An isoleucine sticks out as the distinctive residue of this site, an oily side chain that directly follows four aspartates in a row. It belongs to an acidic loop, flanked by helices, in a DUF1320 domain-containing protein from Desulfosarcina ovata subsp. sediminis.

The target: MAYCTLDDLLQKVSESDLIQLTDDDDIGSVDTDCTDRAIADAGSQIDAYCAGRYKVPLDPVPGIIRKFCVDIAVYNLFQRRRGAPDDRYRDYSNAATFLQNVASGKATLGEQPEPEAPEESTGQASIVGSRVKIFSPDLMERY

The starting design, an 83-residue minibinder: SRKLRQFKRIMMRLLRRYRRLLERLKGDGIDHLERAIRKAEKRAEDLDDYDDVDEEEFRELVREFRKDIREIKRAVRRLEREQ

In silico complex, binder last:
């Protein structure tokens, strides 16, 4: 289900930054419901890219997927405020590009179990994530 | 523990602000607001029953208090719309 954890986020951004990004209630602590939603939404986006070629949720979680989950979640948390700095946007953009290449077959996750025999609707592009799950403004504003 | 005592002080300071606000509001939801504040105050007092907590336990205690605050905020917003 979750591809990364709050502790993984804390390896990338300081606790002070996470408080600033999430603590709408002025408690002085990270809002873990907010970070959990950001992680879950990042995971859903990853699943949407991967589902056509891999069984989702990915298990075991590849290290690159954990990294992308962190990058996407952090970017989403910045976007719920006033926008992400260039380095955070670049990290997100790199993750999205790689995941697009996974979806098209130009990149592979390597040691994942292959999905069972092709789904009945091979080539079906959109049900899992072609429009809303790829970064709708609504998704970004929920954080 | 020192972290828990600091957290309790933060909780009680925030709840005192809501108590002052409660004194100024009127309407049908006053009893609900008071009950929500009282629930949060009890949670803060119950922190005295904890010894040491690890980071995961502490995060859960904060998460529970945040739920209390959101309930209080909803009750305040309802009353303010009725003023």
């Amino acid at each position: 289900m979750a591809y990364c954890t709050l502790d993984d986020l804390l390896q990338k951004v300081s606790e002070s930054d996470l408080i600033q990004l999430t603590d709408d209630d002025d408690i002085g602590s990270v809002d873990t419901d907010c970070t959990d939603r950001a992680i879950a939404d990042a995971g859903s986006q990853i699943d949407a890219y991967c589902a056509g070629r891999y069984k989702v949720p990915l298990d075991p979680v590849p290290g690159i997927i954990r990294k992308f989950c962190v990058d996407i979640a952090v970017y989403n948390l910045f976007q719920r405020r006033r926008g992400a700095p260039d380095d955070r946007y670049r990290d997100y953009s790199n993750a999205a590009t790689f995941l697009q290449n996974v979806a098209s077959g130009k990149a592979t996750l390597g040691e994942q179990p292959e999905p069972e025999a092709p789904e009945e609707s091979t080539g079906q592009a959109s049900i899992v994530g072609s429009r809303v799950k790829i970064f709708s403004p609504d998704l970004m504003e929920r954080y | 523990s020192r972290k828990l005592r600091q957290f309790k002080r933060i909780m009680m300071r925030l709840l005192r602000r809501y108590r002052r606000l409660l004194e100024r509001l009127k309407g049908d939801g006053i009893d609900h607001l008071e009950r929500a504040i009282r629930k949060a105050e009890k949670r803060a007092e119950d922190l005295d029953d904890y010894d040491d907590v690890d980071e995961e336990e502490f995060r859960e205690l904060v998460r529970e208090f945040r739920k209390d605050i959101r309930e209080i905020k909803r009750a305040v917003r309802r009353l303010e719309r009725e003023q």

The binder's third helix lies along the loop, which runs from the target's D23 to D31, and its first helix reaches that isoleucine, I27. Each step makes one or two replacements in the running best. All structures and outcomes here are computed, with designs judged on their predicted interfaces and nothing measured at the bench.

## Tyrosine at 59

What happens when the binder's R59 becomes aromatic? R59Y scores above the starting design. On helix 3, the arginine lies against the target's L6 and forms a salt bridge with D7. Tyrosine gives up that bridge, but rests on the target's L6, V30 and T32 and hydrogen-bonds to E15. A broad ring with a polar tip seems to suit this partly oily patch, even though the binder's E55 now sits near the like-charged D7. R59Y is carried forward.

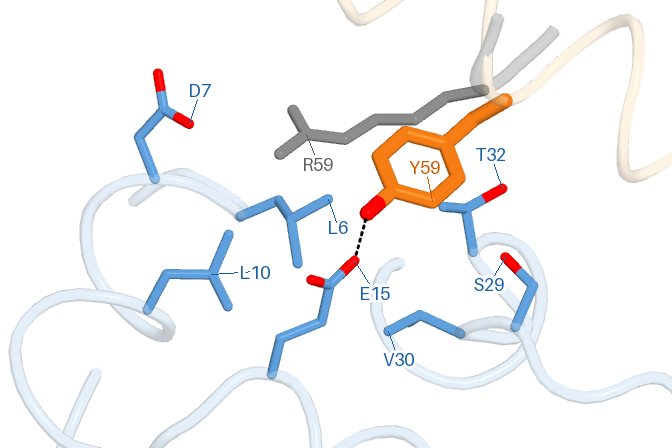
R59Y near the target's L6, E15, V30 and T32, with the old side chain in gray, the new one in orange and target residues in blue. Each close-up shows one of several predicted models, with close polar atoms joined by dashes; the text counts only contacts that most of the models share.

## Lysine at 66

Can one positive residue stand in for another? R66K scores far below the running best. The binder's R66 pairs with the target's D23, D25 and D31, lies against I27, and hydrogen-bonds to the backbone of S29 and V30. With lysine, the prediction finds no reliable placement for the binder. Charge alone is apparently insufficient: arginine's flat guanidinium group can donate hydrogen bonds across a wider span than lysine's amine.

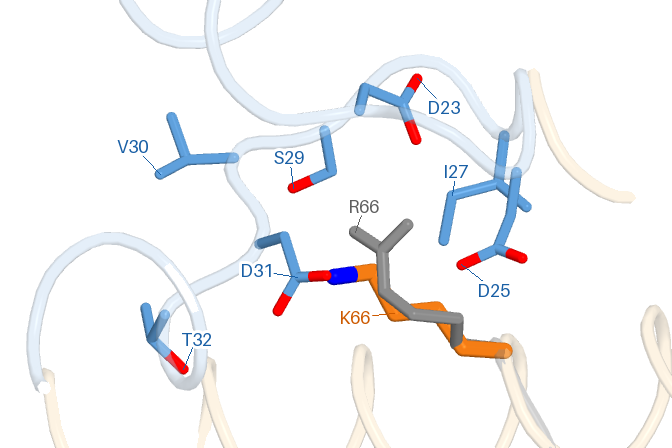
R66K laid onto the earlier design's pose, among the target's D23, D25, I27 and D31.

## Asparagine at 63

How does a neutral, polar residue fare one turn back along the helix? With R63N, the design scores below the running best. Asparagine keeps the arginine's hydrogen bond to the target's T32 but loses its salt bridge with D33, which suggests that the charge pair matters.

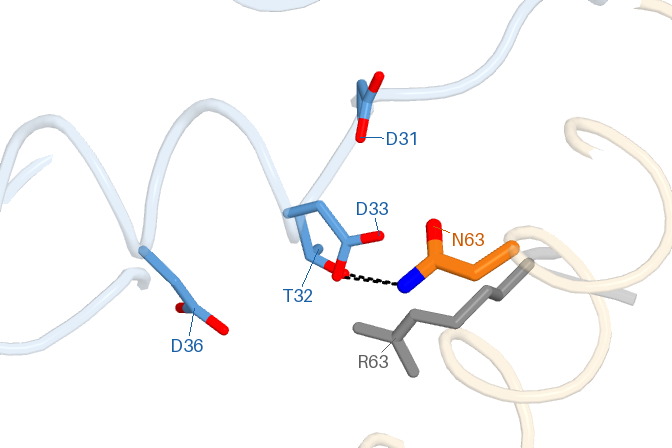
R63N beside the target's T32 and D33.

## Methionine at 70

What if R70 stays long but becomes uncharged? R70M scores far below the running best. The binder's arginine both leans on the target's D25 and forms a salt bridge with it, while the methionine variant has no dependable predicted pose. Methionine could supply packing, but offers a carboxylate no charged partner, a likely reason for the drop.

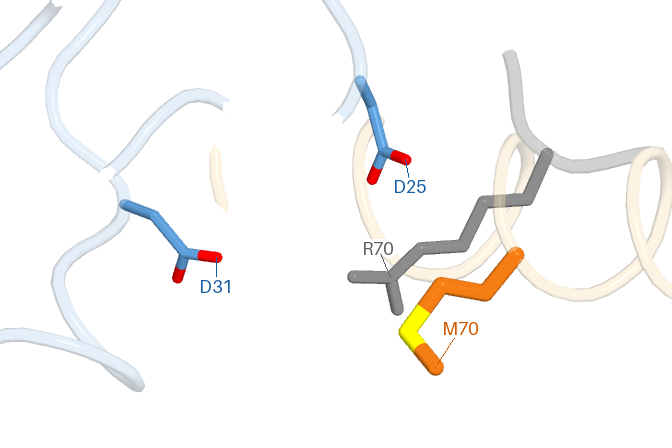
R70M near the target's D25 and D31.

## Phenylalanine at 63

How does a ring do in place of the binder's R63? R63F lands far below the running best, and its placement becomes uncertain. Phenylalanine can reproduce neither the hydrogen bond to the target's T32 nor the bridge to D33. That may be why it falls further than asparagine, which keeps the hydrogen bond.

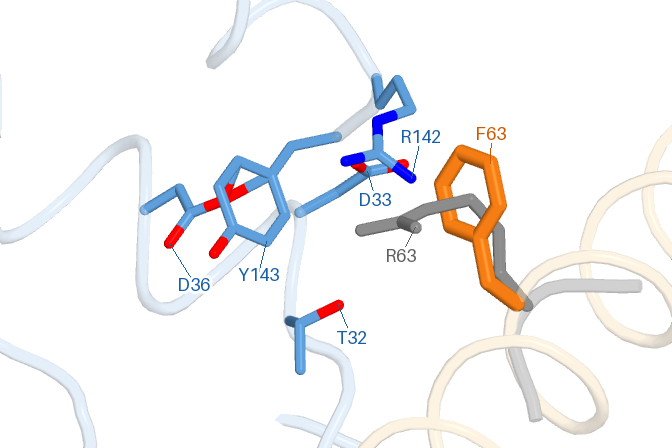
R63F with the target's T32, D33 and D36.

## Threonine at 58, leucine at 59

What comes of two smaller side chains on helix 3? Together, F58T and Y59L score below the running best. The binder's F58 only grazes the target's S29, and threonine makes no lasting contact. Leucine at 59 still meets T32 but loses tyrosine's contacts with L6, V30 and E15. That thinner coverage is a plausible cause, though the two effects cannot be separated.

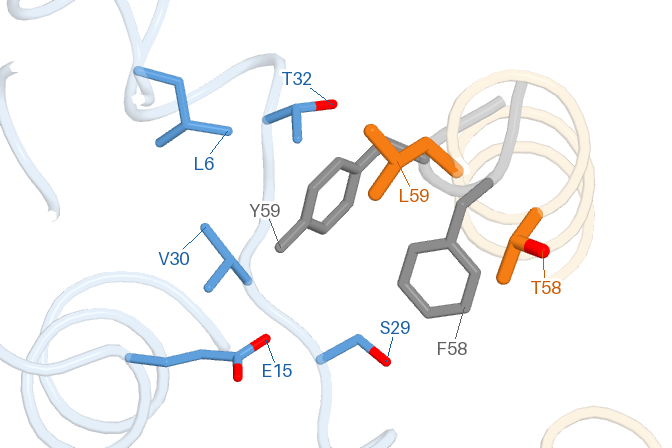
Y59L and F58T near the target's L6, E15, S29, V30 and T32.

## Histidine at 63

Can a polar ring take arginine's place? R63H scores below the running best. The binder no longer docks convincingly, so there are no new contacts to set against the old ones with the target's T32 and D33. Histidine is shorter and mostly uncharged at neutral pH, so this again points to the value of a positive charge that reaches D33.

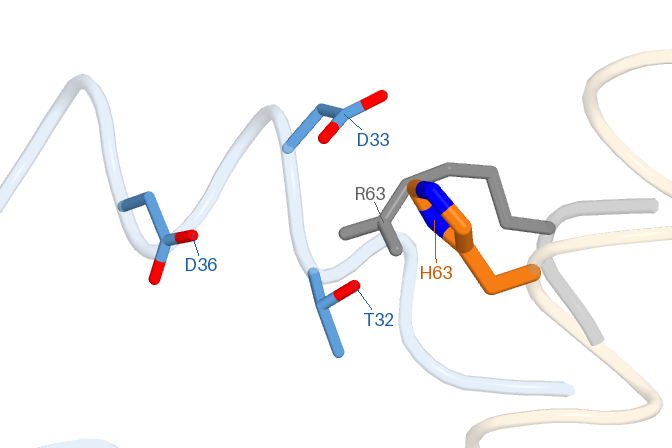
R63H beside the target's T32, D33 and D36.

## Glutamate at 59

What does a negative charge do here? Y59E comes in below the running best, without a trustworthy pose. Glutamate removes the ring that covers the target's L6, V30 and T32. It would also bring an acid close to the target's E15 and D7, where repulsion is likely.

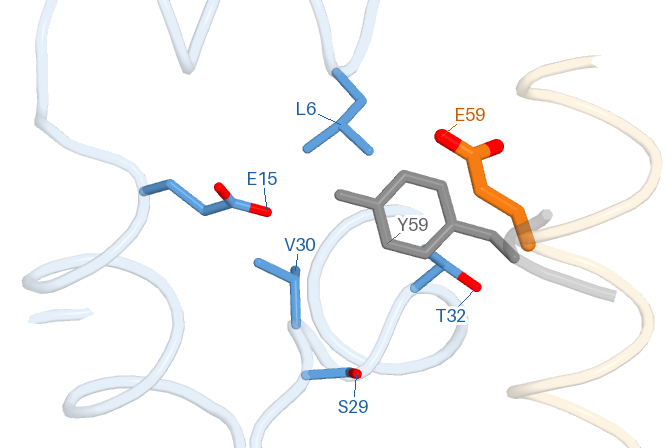
Y59E near the target's L6, E15, V30 and T32.

## Lysine at 17, phenylalanine at 47

What about a pair of replacements on the other helices? R17K on helix 1 and L47F on helix 2 together score above the running best. Neither position touches the target consistently, before or after, so the contacts do not explain the gain, and neither replacement can be credited alone. Both are carried forward.

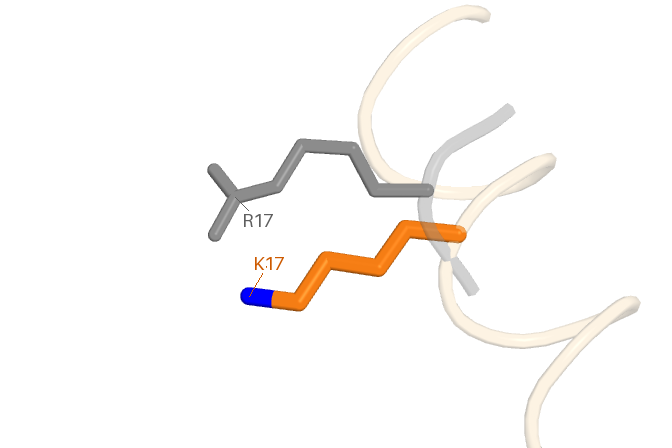
R17K, with no target residue close enough to be drawn.

## Glutamine at 62

How does a longer, polar residue compare with the binder's V62? V62Q scores below the running best. Valine sits against the target's S29, whereas glutamine only brushes S29 and I27. Further along, the binder's K73 shifts its backbone hydrogen bond from the target's D25 to D24. A compact side chain probably fits this spot more snugly than a flexible one.

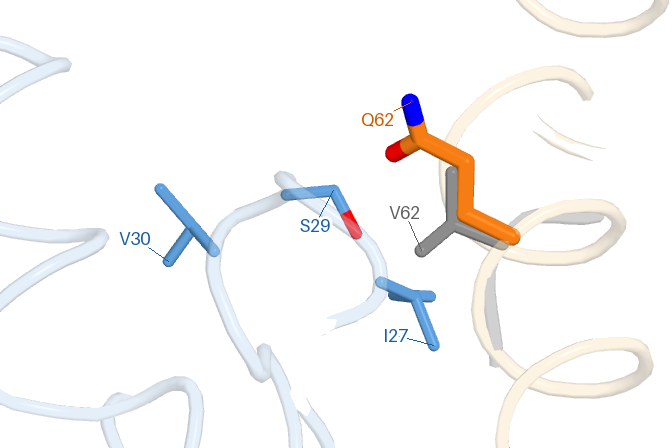
V62Q beside the target's I27, S29 and V30.

## Phenylalanine at 62

And a larger nonpolar residue in the same place? V62F leaves the design far below the running best. In place of valine's close contact with the target's S29, the prediction offers no firm arrangement of the two proteins. The ring may be too bulky for the gap between helix and loop.

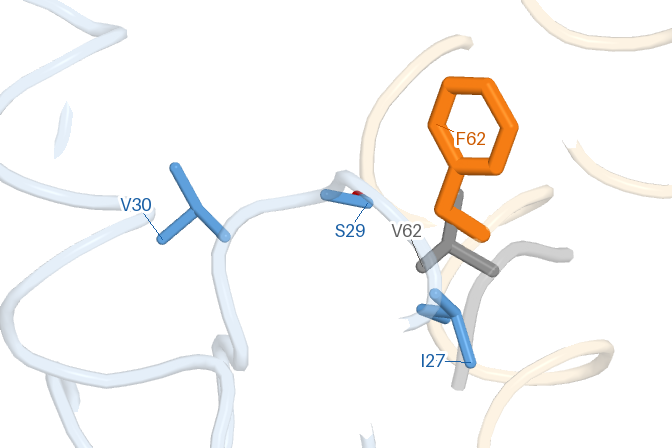
V62F beside the target's I27, S29 and V30.

## Tyrosine at 66

Can tyrosine do the work of the binder's R66? R66Y scores far below the running best, and the pose is unresolved. A neutral ring cannot form arginine's salt bridges with the target's D23, D25 and D31. Taken with the lysine result, this suggests that the position needs both arginine's charge and its spread of hydrogen-bond donors.

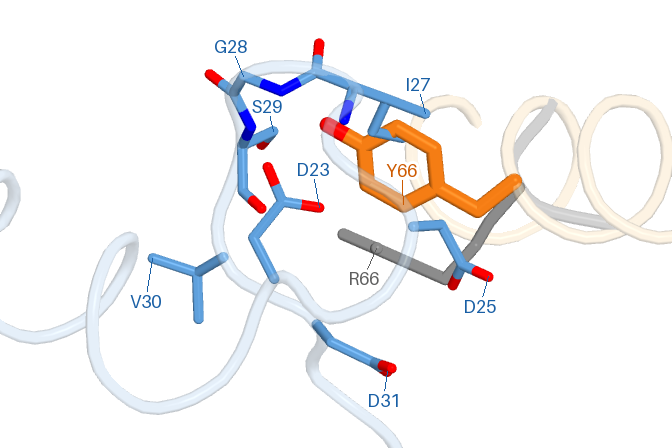
R66Y laid onto the earlier design's pose, among the target's D23, D25, I27 and D31.

## Asparagine at 10

What happens when the binder's I10 turns polar? I10N scores far above the running best. On helix 1, the isoleucine makes only glancing contact with the target's I27. Asparagine both nestles against I27 and hydrogen-bonds to its backbone. The binder's R13 also gains a salt bridge and a backbone hydrogen bond with the target's D26, while the binder's I69 moves from I27 to D25.

Loops often leave backbone groups exposed, and an amide can satisfy them as a hydrocarbon cannot. That bond may help seat helix 1 on the loop. I10N is carried forward.

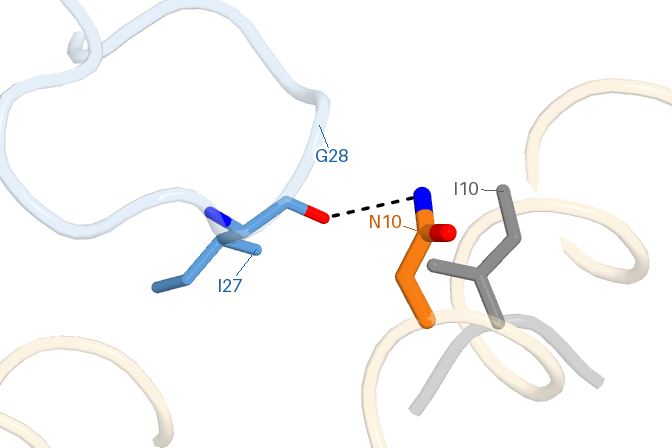
I10N next to the target's I27 and G28.

## Arginine at 3

Does it matter which basic residue faces the target's E15? K3R scores below the running best. Either side chain forms the salt bridge, but with arginine the binder's N10 loses its hold on I27, and R13 loses its backbone hydrogen bond to D26. The cost seems to arise further along helix 1, perhaps through a small shift in how it sits.

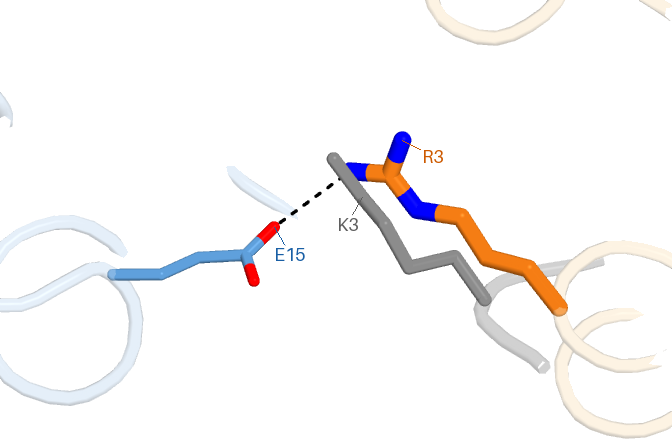
R3 replacing K3 opposite the target's E15.

## Alanine at 62, leucine at 69

What follows from reshaping two nonpolar residues on helix 3? V62A with I69L scores far below the running best. Alanine barely reaches the target's S29, and leucine only skims D25, where their predecessors sit firmly. The binder's N10 also stops packing against I27, and its R13 and K73 lose backbone hydrogen bonds to the loop. The fit appears to loosen broadly, though neither replacement is isolated.

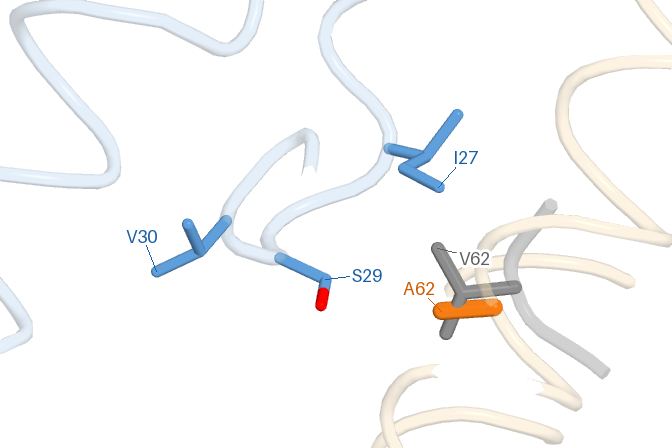
V62A beside the target's I27, S29 and V30.

## Isoleucine at 62, lysine at 70

How do two conservative replacements fare together? V62I and R70K score below the running best. Isoleucine preserves the contact with the target's S29. Lysine keeps the packing and salt bridge with D25, but drops the bridge that R70 by now makes to D31. That loss is the visible suspect, although the extra bulk at 62 could contribute.

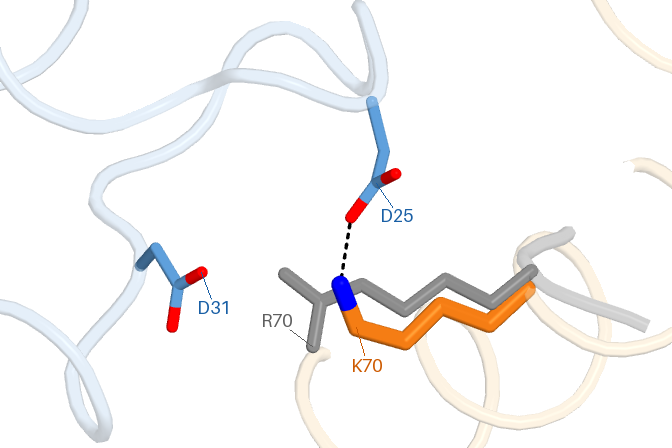
R70K near the target's D25 and D31.

## What this target wants

The overall best design carries R59Y, R17K, L47F and I10N. It scores far above the start, and its predicted interface is a confident one.

Its sequence: SRKLRQFKRNMMRLLRKYRRLLERLKGDGIDHLERAIRKAEKRAEDFDDYDDVDEEEFYELVREFRKDIREIKRAVRRLEREQ

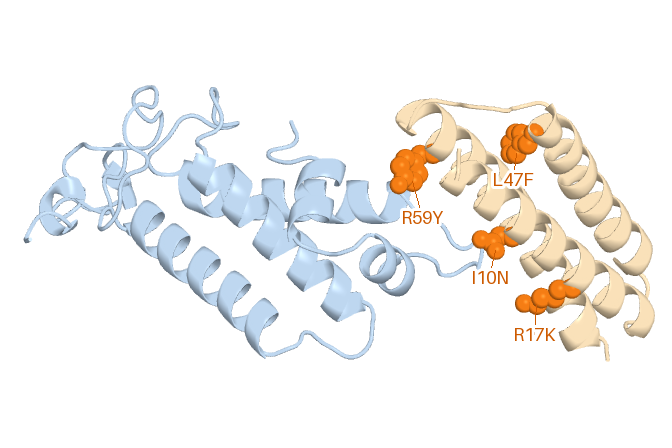
The final complex, with the target in pale blue, the binder in pale orange and side chains that differ from the start as orange spheres.

The predictions favor a row of arginines on the binder's helix 3: R66 reaching the target's D23, D25, D31 and loop backbone, R70 spanning D25 and D31, and R63 meeting D33. Beside them, they favor tyrosine at 59 over the target's L6 and T32, and a compact valine at 62 against S29.

On helix 1, they favor asparagine at 10 to engage the backbone of the target's I27, and lysine at 3 opposite E15. In the final model, the binder's F7, L14 and F65 surround I27, its R13 holds D26, and its I69 and K73 meet D25, although none of these is tested alone.

The predictions argue against neutral residues at 63, 66 and 70, an acid at 59, and a bulky or long polar side chain at 62. Even swaps that keep the charge deserve caution, above all at 66, since this acidic loop appears to care about the shape of a positive group as well as its sign.